User: Which surface of the target does this nanobody cover? The target is 6,7-dimethyl-8-ribityllumazine synthase from a Rickettsiales bacterium.

Target sequence: MIKVKNLKILIIESNYYESITKKLFSGAKNVVKKMKSEYTKITVPGALEIPVVLERYKEKYDGFIILGCVIRGETTHFELVQKITAFEIYKIVHKNKLALGFGLLTVENISQAKERADTKKKNVGGNAAHVCFKMIKQLK

Starting nanobody: QVQLQESGGGLVQAGGSLRLSCAASGSPVSIYYNTWYRQAPGKQREWVATMTPFGTPYYASSVEGRFTLSRDNAKNTVYLQMNSLKPEDTAVYYCNLIRLSKHYWGQGTQVTVSS

Backbone model:
Amino acid sequence: MIKVKNLKILIIESNYYESITKKLFSGAKNVVKKMKSEYTKITVPGALEIPVVLERYKEKYDGFIILGCVIRGETTHFELVQKITAFEIYKIVHKNKLALGFGLLTVENISQAKERADTKKKNVGGNAAHVCFKMIKQLK
Amino acid sequence: QVQLQESGGGLVQAGGSLRLSCAASGSPVSIYYNTWYRQAPGKQREWVATMTPFGTPYYASSVEGRFTLSRDNAKNTVYLQMNSLKPEDTAVYYCNLIRLSKHYWGQGTQVTVSS
């Protein structure tokens, strides 16, 4: 009997732009299912909550997928989120040798977000999931 | 509920220094992103610096190397040391704590840098 390895994937999504994150999640979910793996999804209100969740669960899953969308607005909050979130996530990833697929969109407008999230176009959520699985394999 | 009190603003000559303080009550500062924003007249509010709950500071490029964040958890206070001040640094400076997509703001403290 051939045992299928059952990988446990954590998907952390910030759903501030819910219509965009639904498309990202759909792409990521399709890949996780094609790889015959399980996922748990944790939803947070914003991108700044992602690093704390990743730190909390870094030792409890085989791979991690980050999903979200940040669009430049009228305040400079975009620059804070853009600079800090990615740096803090990658610090945790590098220090702990985590397998990560990074699908946090940082874009200038909703049109860019829609194109990148669309599973029939850029499919960033699906591509993030593919990277996650590749990194699980490479970091063995 | 967290409440914030800024202090340390004032008038200073270019090249001078000021230290801003943000004393918090009602919640420990260490569970928040501890942030400073500033707003000059007629301009949009601008991010200046942030300390993460992990204790790592980050700075806007316009202030990096001149400004230093620190945090005293025992006094529940965040500090912004501002050195080599320029007239362009003139603004109202706001302490801001961020958690779960909620922002908590102080009342602001004026910093004026004369040439």

Reply: It covers a mostly helical patch including target L48, E49, L80, I84 and E88, beside a loop carrying P45 and G46. Numbering is sequential along each chain, with no antibody scheme. All structures and outcomes here are computed predictions, not measurements.

User: Each step is compared with the best design so far, the reference. How does R99I+S101P compare in affinity?

Reply: It is predicted to fall far short. In the binder's CDR3, R99 only grazes target E49, while S101 hydrogen-bonds to the backbone of P45 and G46. The variant has no reliable pose. Proline cannot donate such bonds, but either swap could be responsible.

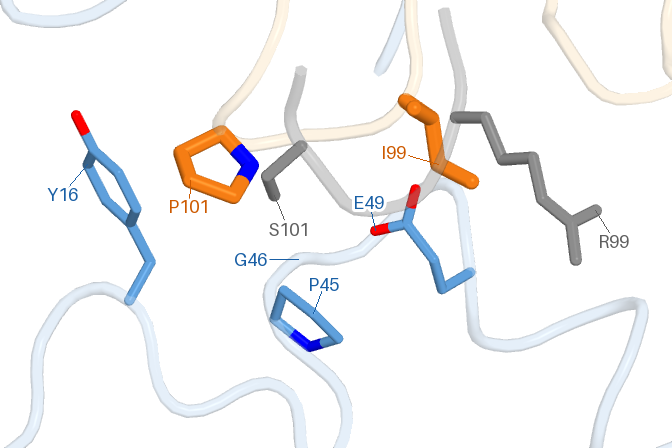
R99I+S101P near target P45, G46 and E49, with old side chains gray, new ones orange and target residues blue. Each close-up shows one of several predicted models, with close polar atoms joined by dashes; some don't hold up in repeat predictions, and the text doesn't count them.

User: Does T52R enhance binding?

Reply: No, predicted binding drops sharply. T52 in CDR2 rests against target E88, and with arginine the model cannot place the binder confidently. Its bulk may outweigh any attraction to the glutamate.

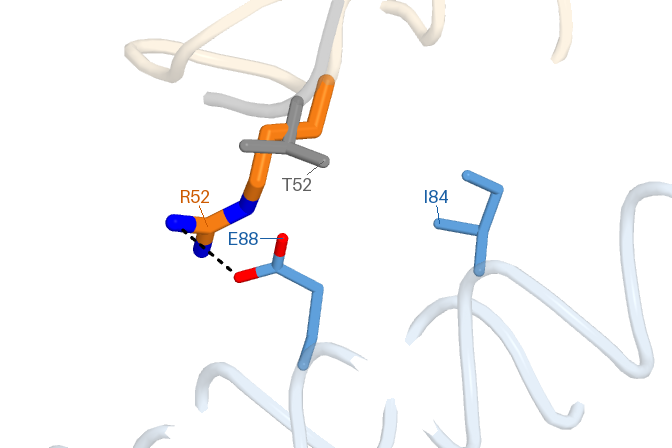
T52R beside target I84 and E88.

User: Would I98N bind weaker or stronger?

Reply: Weaker, by prediction. I98 in CDR3 packs against target L48, which asparagine hardly reaches. A polar amide is probably a poor partner for that leucine.

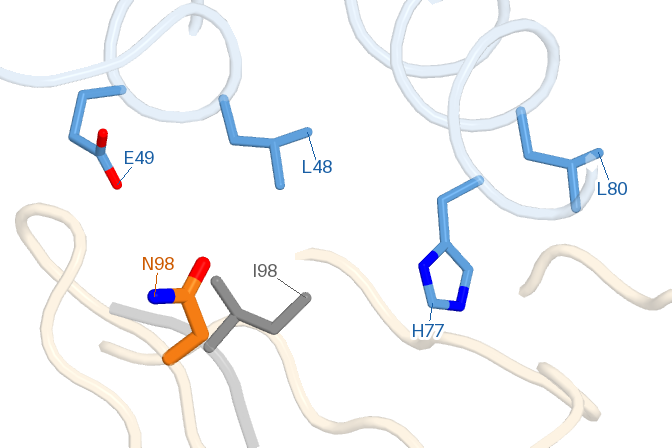
I98N with target L48, E49, H77 and L80.

User: Claim: Y33A is a better binder. Agree or disagree?

Reply: Disagree; it is predicted to bind far worse. Y33 in CDR1 lies against target L48 and hydrogen-bonds to its backbone. Alanine has neither ring nor hydroxyl, and no dependable pose remains.

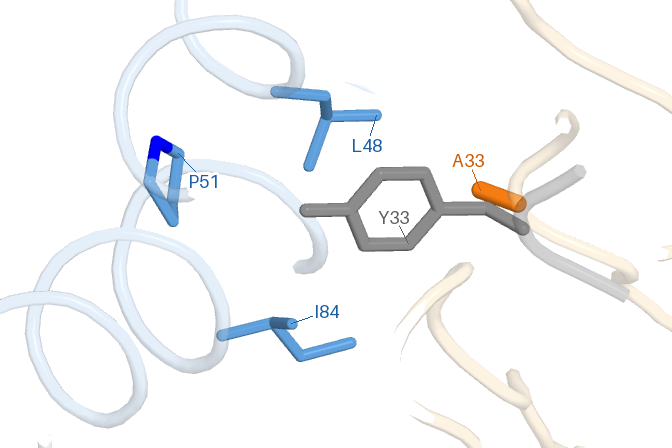
Y33A with target L48, P51 and I84.

User: Is T52N a favourable swap?

Reply: No, it is modelled as unfavourable, though less so than arginine. Replacing the threonine that touches target E88 again leaves the pose uncertain, so even a modestly longer side chain may fit poorly.

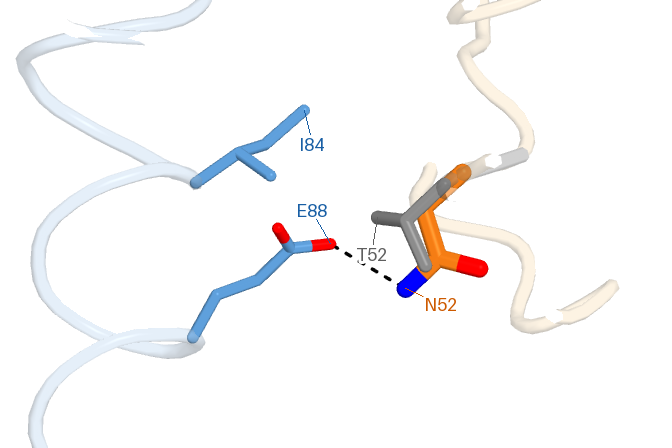
T52N beside target I84 and E88.

User: How does Y58Q compare with the reference?

Reply: Its predicted affinity is much lower. Y58 in CDR2 covers target I84, F87 and E88 and hydrogen-bonds to E88. Glutamine yields no trustworthy pose, perhaps because it offers hydrogen bonding without a broad hydrophobic face.

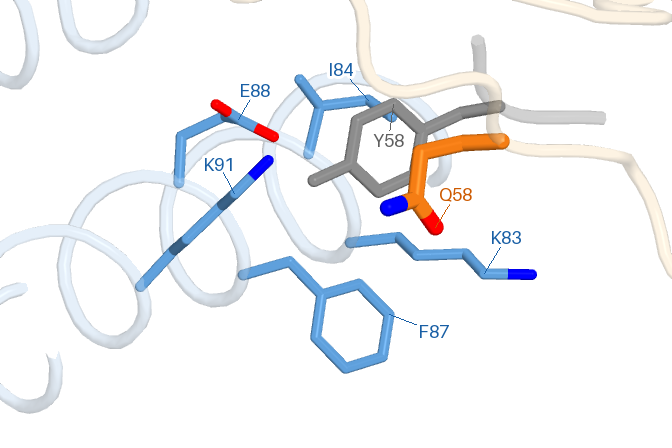
Y58Q near target I84, F87 and E88.

User: Does T50Y+S101T improve binding?

Reply: No, it greatly reduces computed binding. T50 in CDR2 sits against target L80 and I84, and S101 bonds to the P45 loop. The variant has no settled pose. Tyrosine may crowd the helix, but the swaps cannot be judged separately.

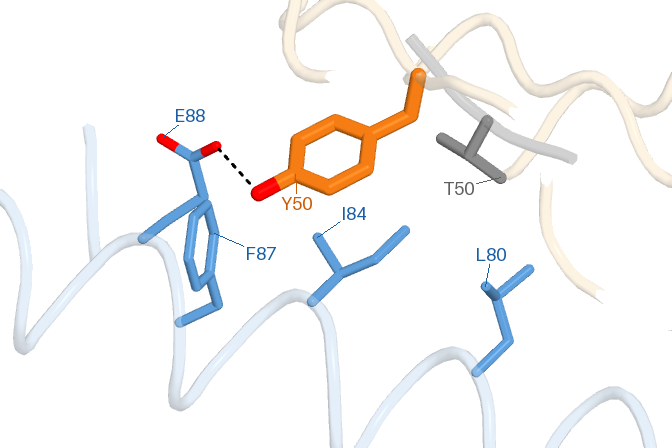
T50Y near target L80, I84, F87 and E88.

User: Is Y58M weaker or stronger?

Reply: Weaker, the model suggests. Methionine keeps the packing against target I84 and F87 but loses E88. Binder T52 and T56 pick up hydrogen bonds to E88, while W47 and Y59 lose their contacts with target K83. A flexible hydrophobic chain seems only a partial substitute for tyrosine.

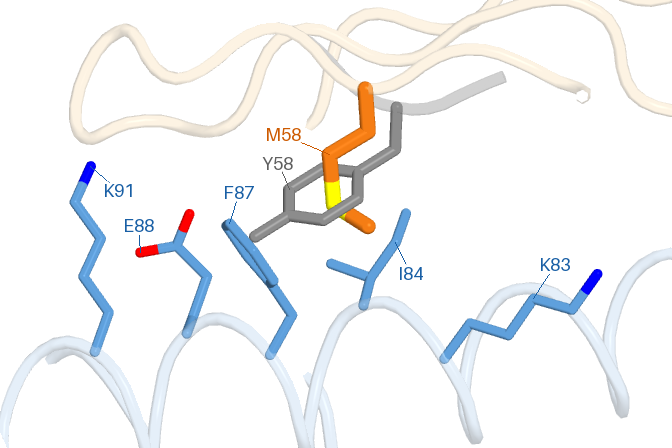
Y58M with target K83, I84, F87 and E88.

User: Suppose I claim Y33W+S101D binds better.

Reply: I disagree; predicted binding is worse. The original residues bond to the target backbone at L48, P45 and G46, whereas the variant cannot be placed reliably. Tryptophan's size or aspartate's charge near target E49 could be the cause.

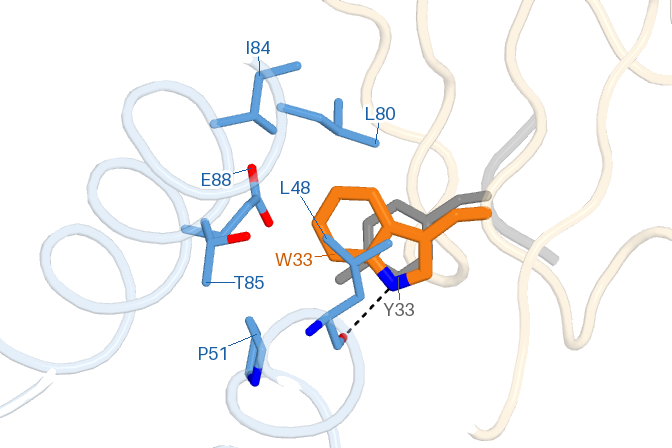
Y33W near target L48, P51 and I84.

User: Is F54S+S101M favourable?

Reply: Yes, it is predicted to be favourable and becomes the reference. In CDR2, F54 packs against target P51, V52 and E55, whereas serine merely brushes E88. M101 gives up serine's hydrogen bonds but lies across target Y16, P45 and G46. Binder framework residue Y37 also gains packing and a backbone hydrogen bond at target T76. Methionine plausibly suits the aromatic ring and proline, though neither swap can take sole credit.

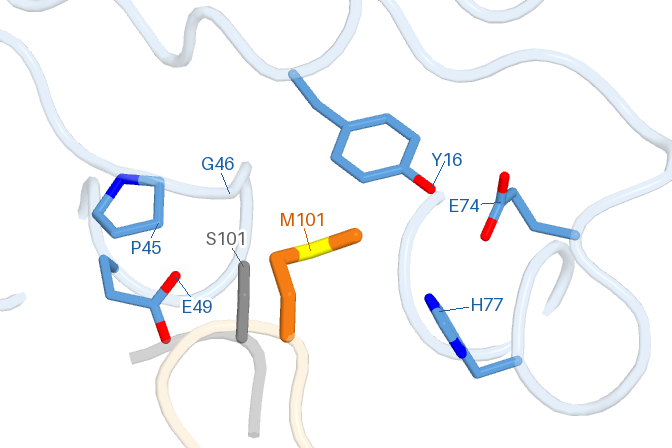
S101M with target Y16, P45 and G46.

User: How does L100N compare with that reference?

Reply: It outperforms it in the prediction and is carried forward. In CDR3, asparagine keeps leucine's contact with target P45 and the backbone hydrogen bond to E49, but loses the packing against E49. Binder H103 also loses a hydrogen bond to target H77. These contacts do not explain the gain, although a polar residue may suit the charged surroundings.

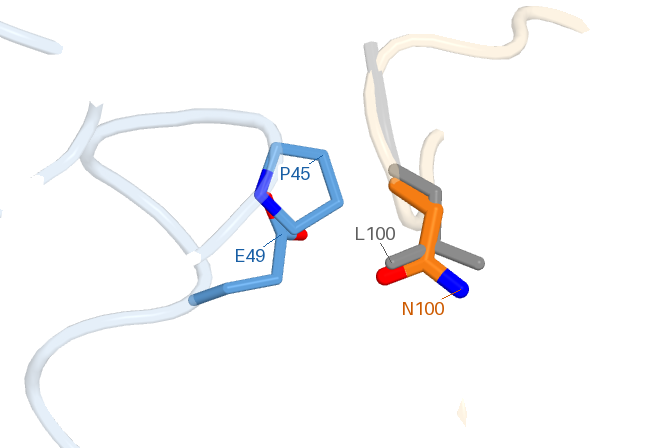
L100N beside target P45 and E49.

User: Does T52E+N100D enhance binding?

Reply: No, modelled binding falls steeply, with no credible pose. T52 touches target E88 and N100 bonds to E49, so each swap puts an acid beside an acid. Repulsion is plausible at either site.

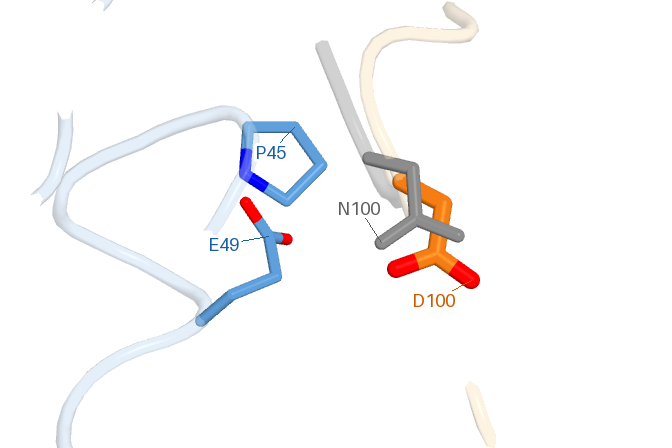
N100D near target P45 and E49, with the variant laid onto the earlier design's pose.

User: Would Y58A be weaker or stronger?

Reply: Weaker, as computed. Alanine keeps only the contact with target I84. Binder S54 and T56 gain hydrogen bonds to E88 and T56 reaches F87, while T50 loses I84. The neighbours apparently cannot make up for the missing tyrosine.

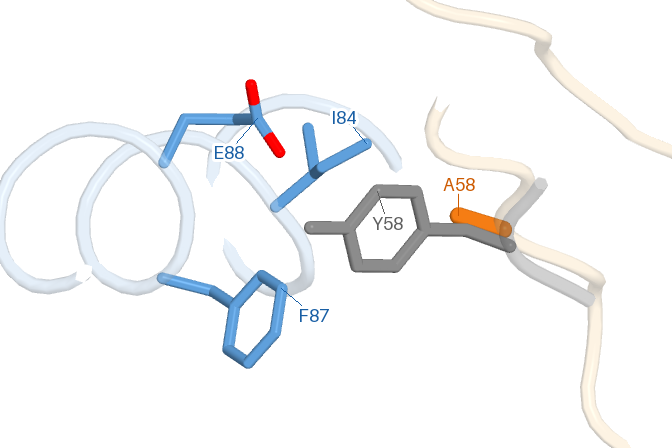
Y58A with target I84, F87 and E88.

User: Claim: T52G binds better than the reference.

Reply: Agreed, it is predicted to bind better and becomes the reference. Glycine drops threonine's contact with target E88 and makes no lasting one itself. However, binder S54 now hydrogen-bonds to E88, and Y33 reaches target I84 as T50 loses it. Removing the side chain may let the neighbours settle closer, which fits the poorer results with larger residues here.

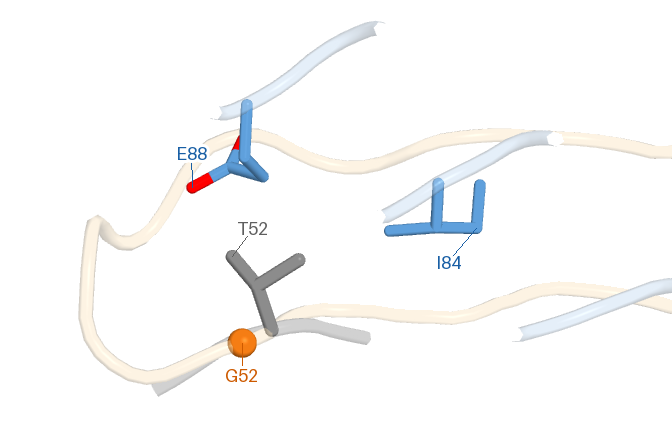
T52G beside target I84 and E88.

User: Is R99K a favourable swap?

Reply: No, the prediction is unfavourable. Both residues barely meet target E49, and binder T50 regains I84, so the contacts do not account for the loss. Positive charge alone seems insufficient.

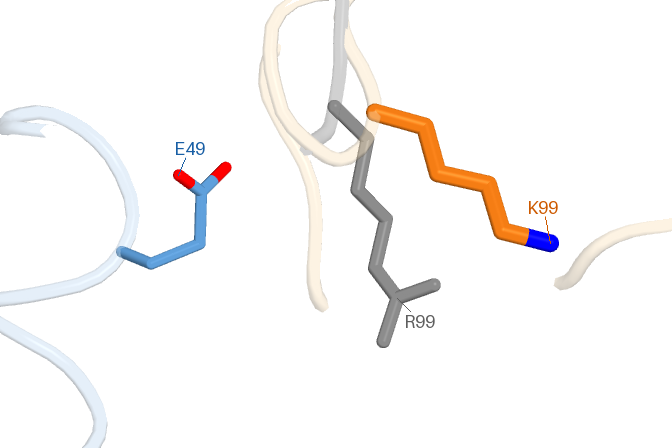
R99K near target E49.

User: How does H103Y compare in affinity?

Reply: Its predicted affinity closely matches the reference, so H103 stays. This CDR3 histidine rests against target H77, and tyrosine extends the contact to T76 without evident benefit. Either ring seems acceptable.

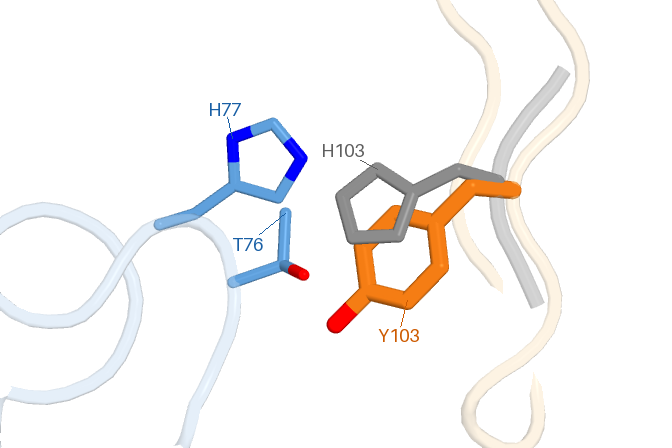
H103Y with target T76 and H77.

User: Does Y33H enhance binding?

Reply: No, it lowers predicted binding. In the reference, Y33 spans target L48 and I84, while histidine reaches only L48. The smaller, more polar ring probably covers this hydrophobic patch less well.

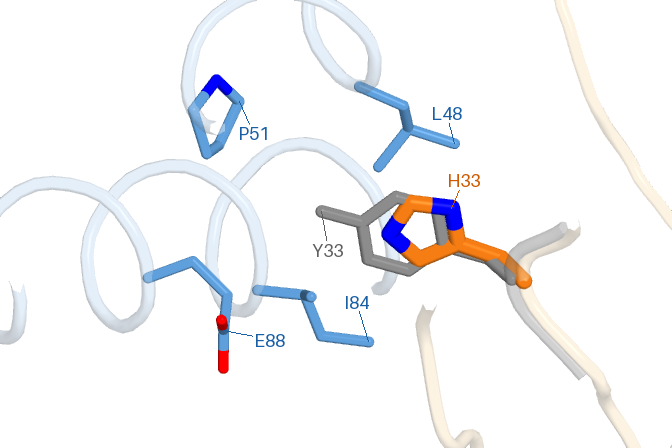
Y33H with target L48, P51, I84 and E88.

User: Would R99H bind weaker or stronger?

Reply: Much weaker, according to the model. Histidine grazes target E49 just as arginine does, so the contacts leave this unexplained. Given the lysine result, arginine may help shape CDR3 or provide better longer-range attraction.

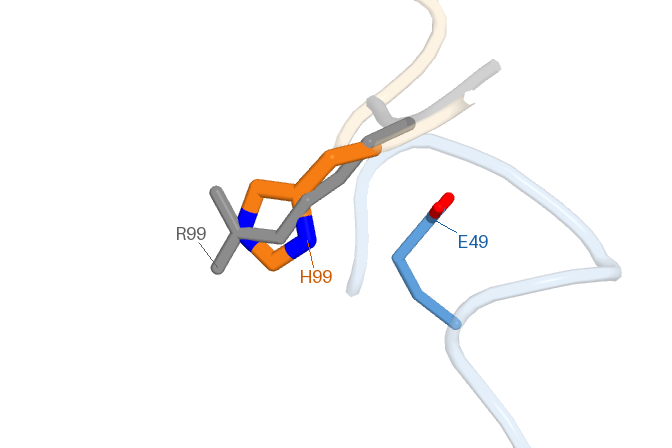
R99H near target E49.

User: Which design is best overall?

Reply: The one carrying T52G+F54S+L100N+S101M. It is predicted to bind far better than the start, although confidence in its interface is only moderate.

Final sequence: QVQLQESGGGLVQAGGSLRLSCAASGSPVSIYYNTWYRQAPGKQREWVATMGPSGTPYYASSVEGRFTLSRDNAKNTVYLQMNSLKPEDTAVYYCNLIRNMKHYWGQGTQVTVSS

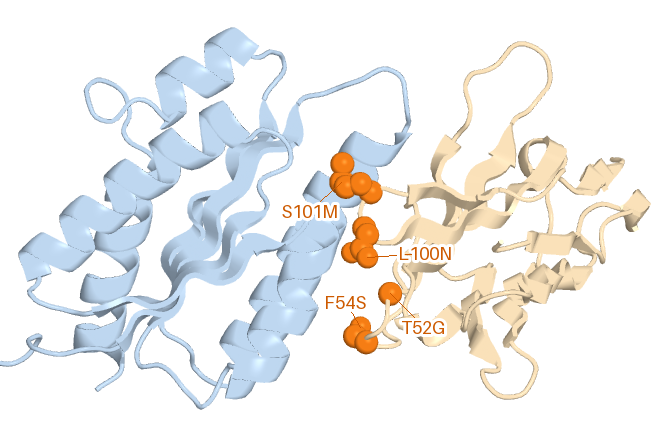
The final complex, with the target pale blue, the binder pale orange and side chains that differ from the start as orange spheres.

User: What does this target want from a binder?

Reply: The predictions favour hydrophobic cover on its helices: binder Y33 across target L48 and I84, I98 against L48, and Y58 over I84 and F87 with a hydrogen bond to E88. Along the polar edge, they favour glycine at binder position 52, with S54 bonding to target E88 and T56 to K91.

In CDR3, they favour arginine at 99, a neutral asparagine at 100 beside target P45 and E49, and either histidine or tyrosine at 103 against H77. M101 covers target Y16, P45 and G46, though its benefit appears only together with S54.

They argue against replacing Y33 or Y58, putting a polar residue at 98, enlarging position 52, or substituting lysine or histidine for R99. Acids facing target E49 or E88 also look risky, though that evidence comes only from paired swaps.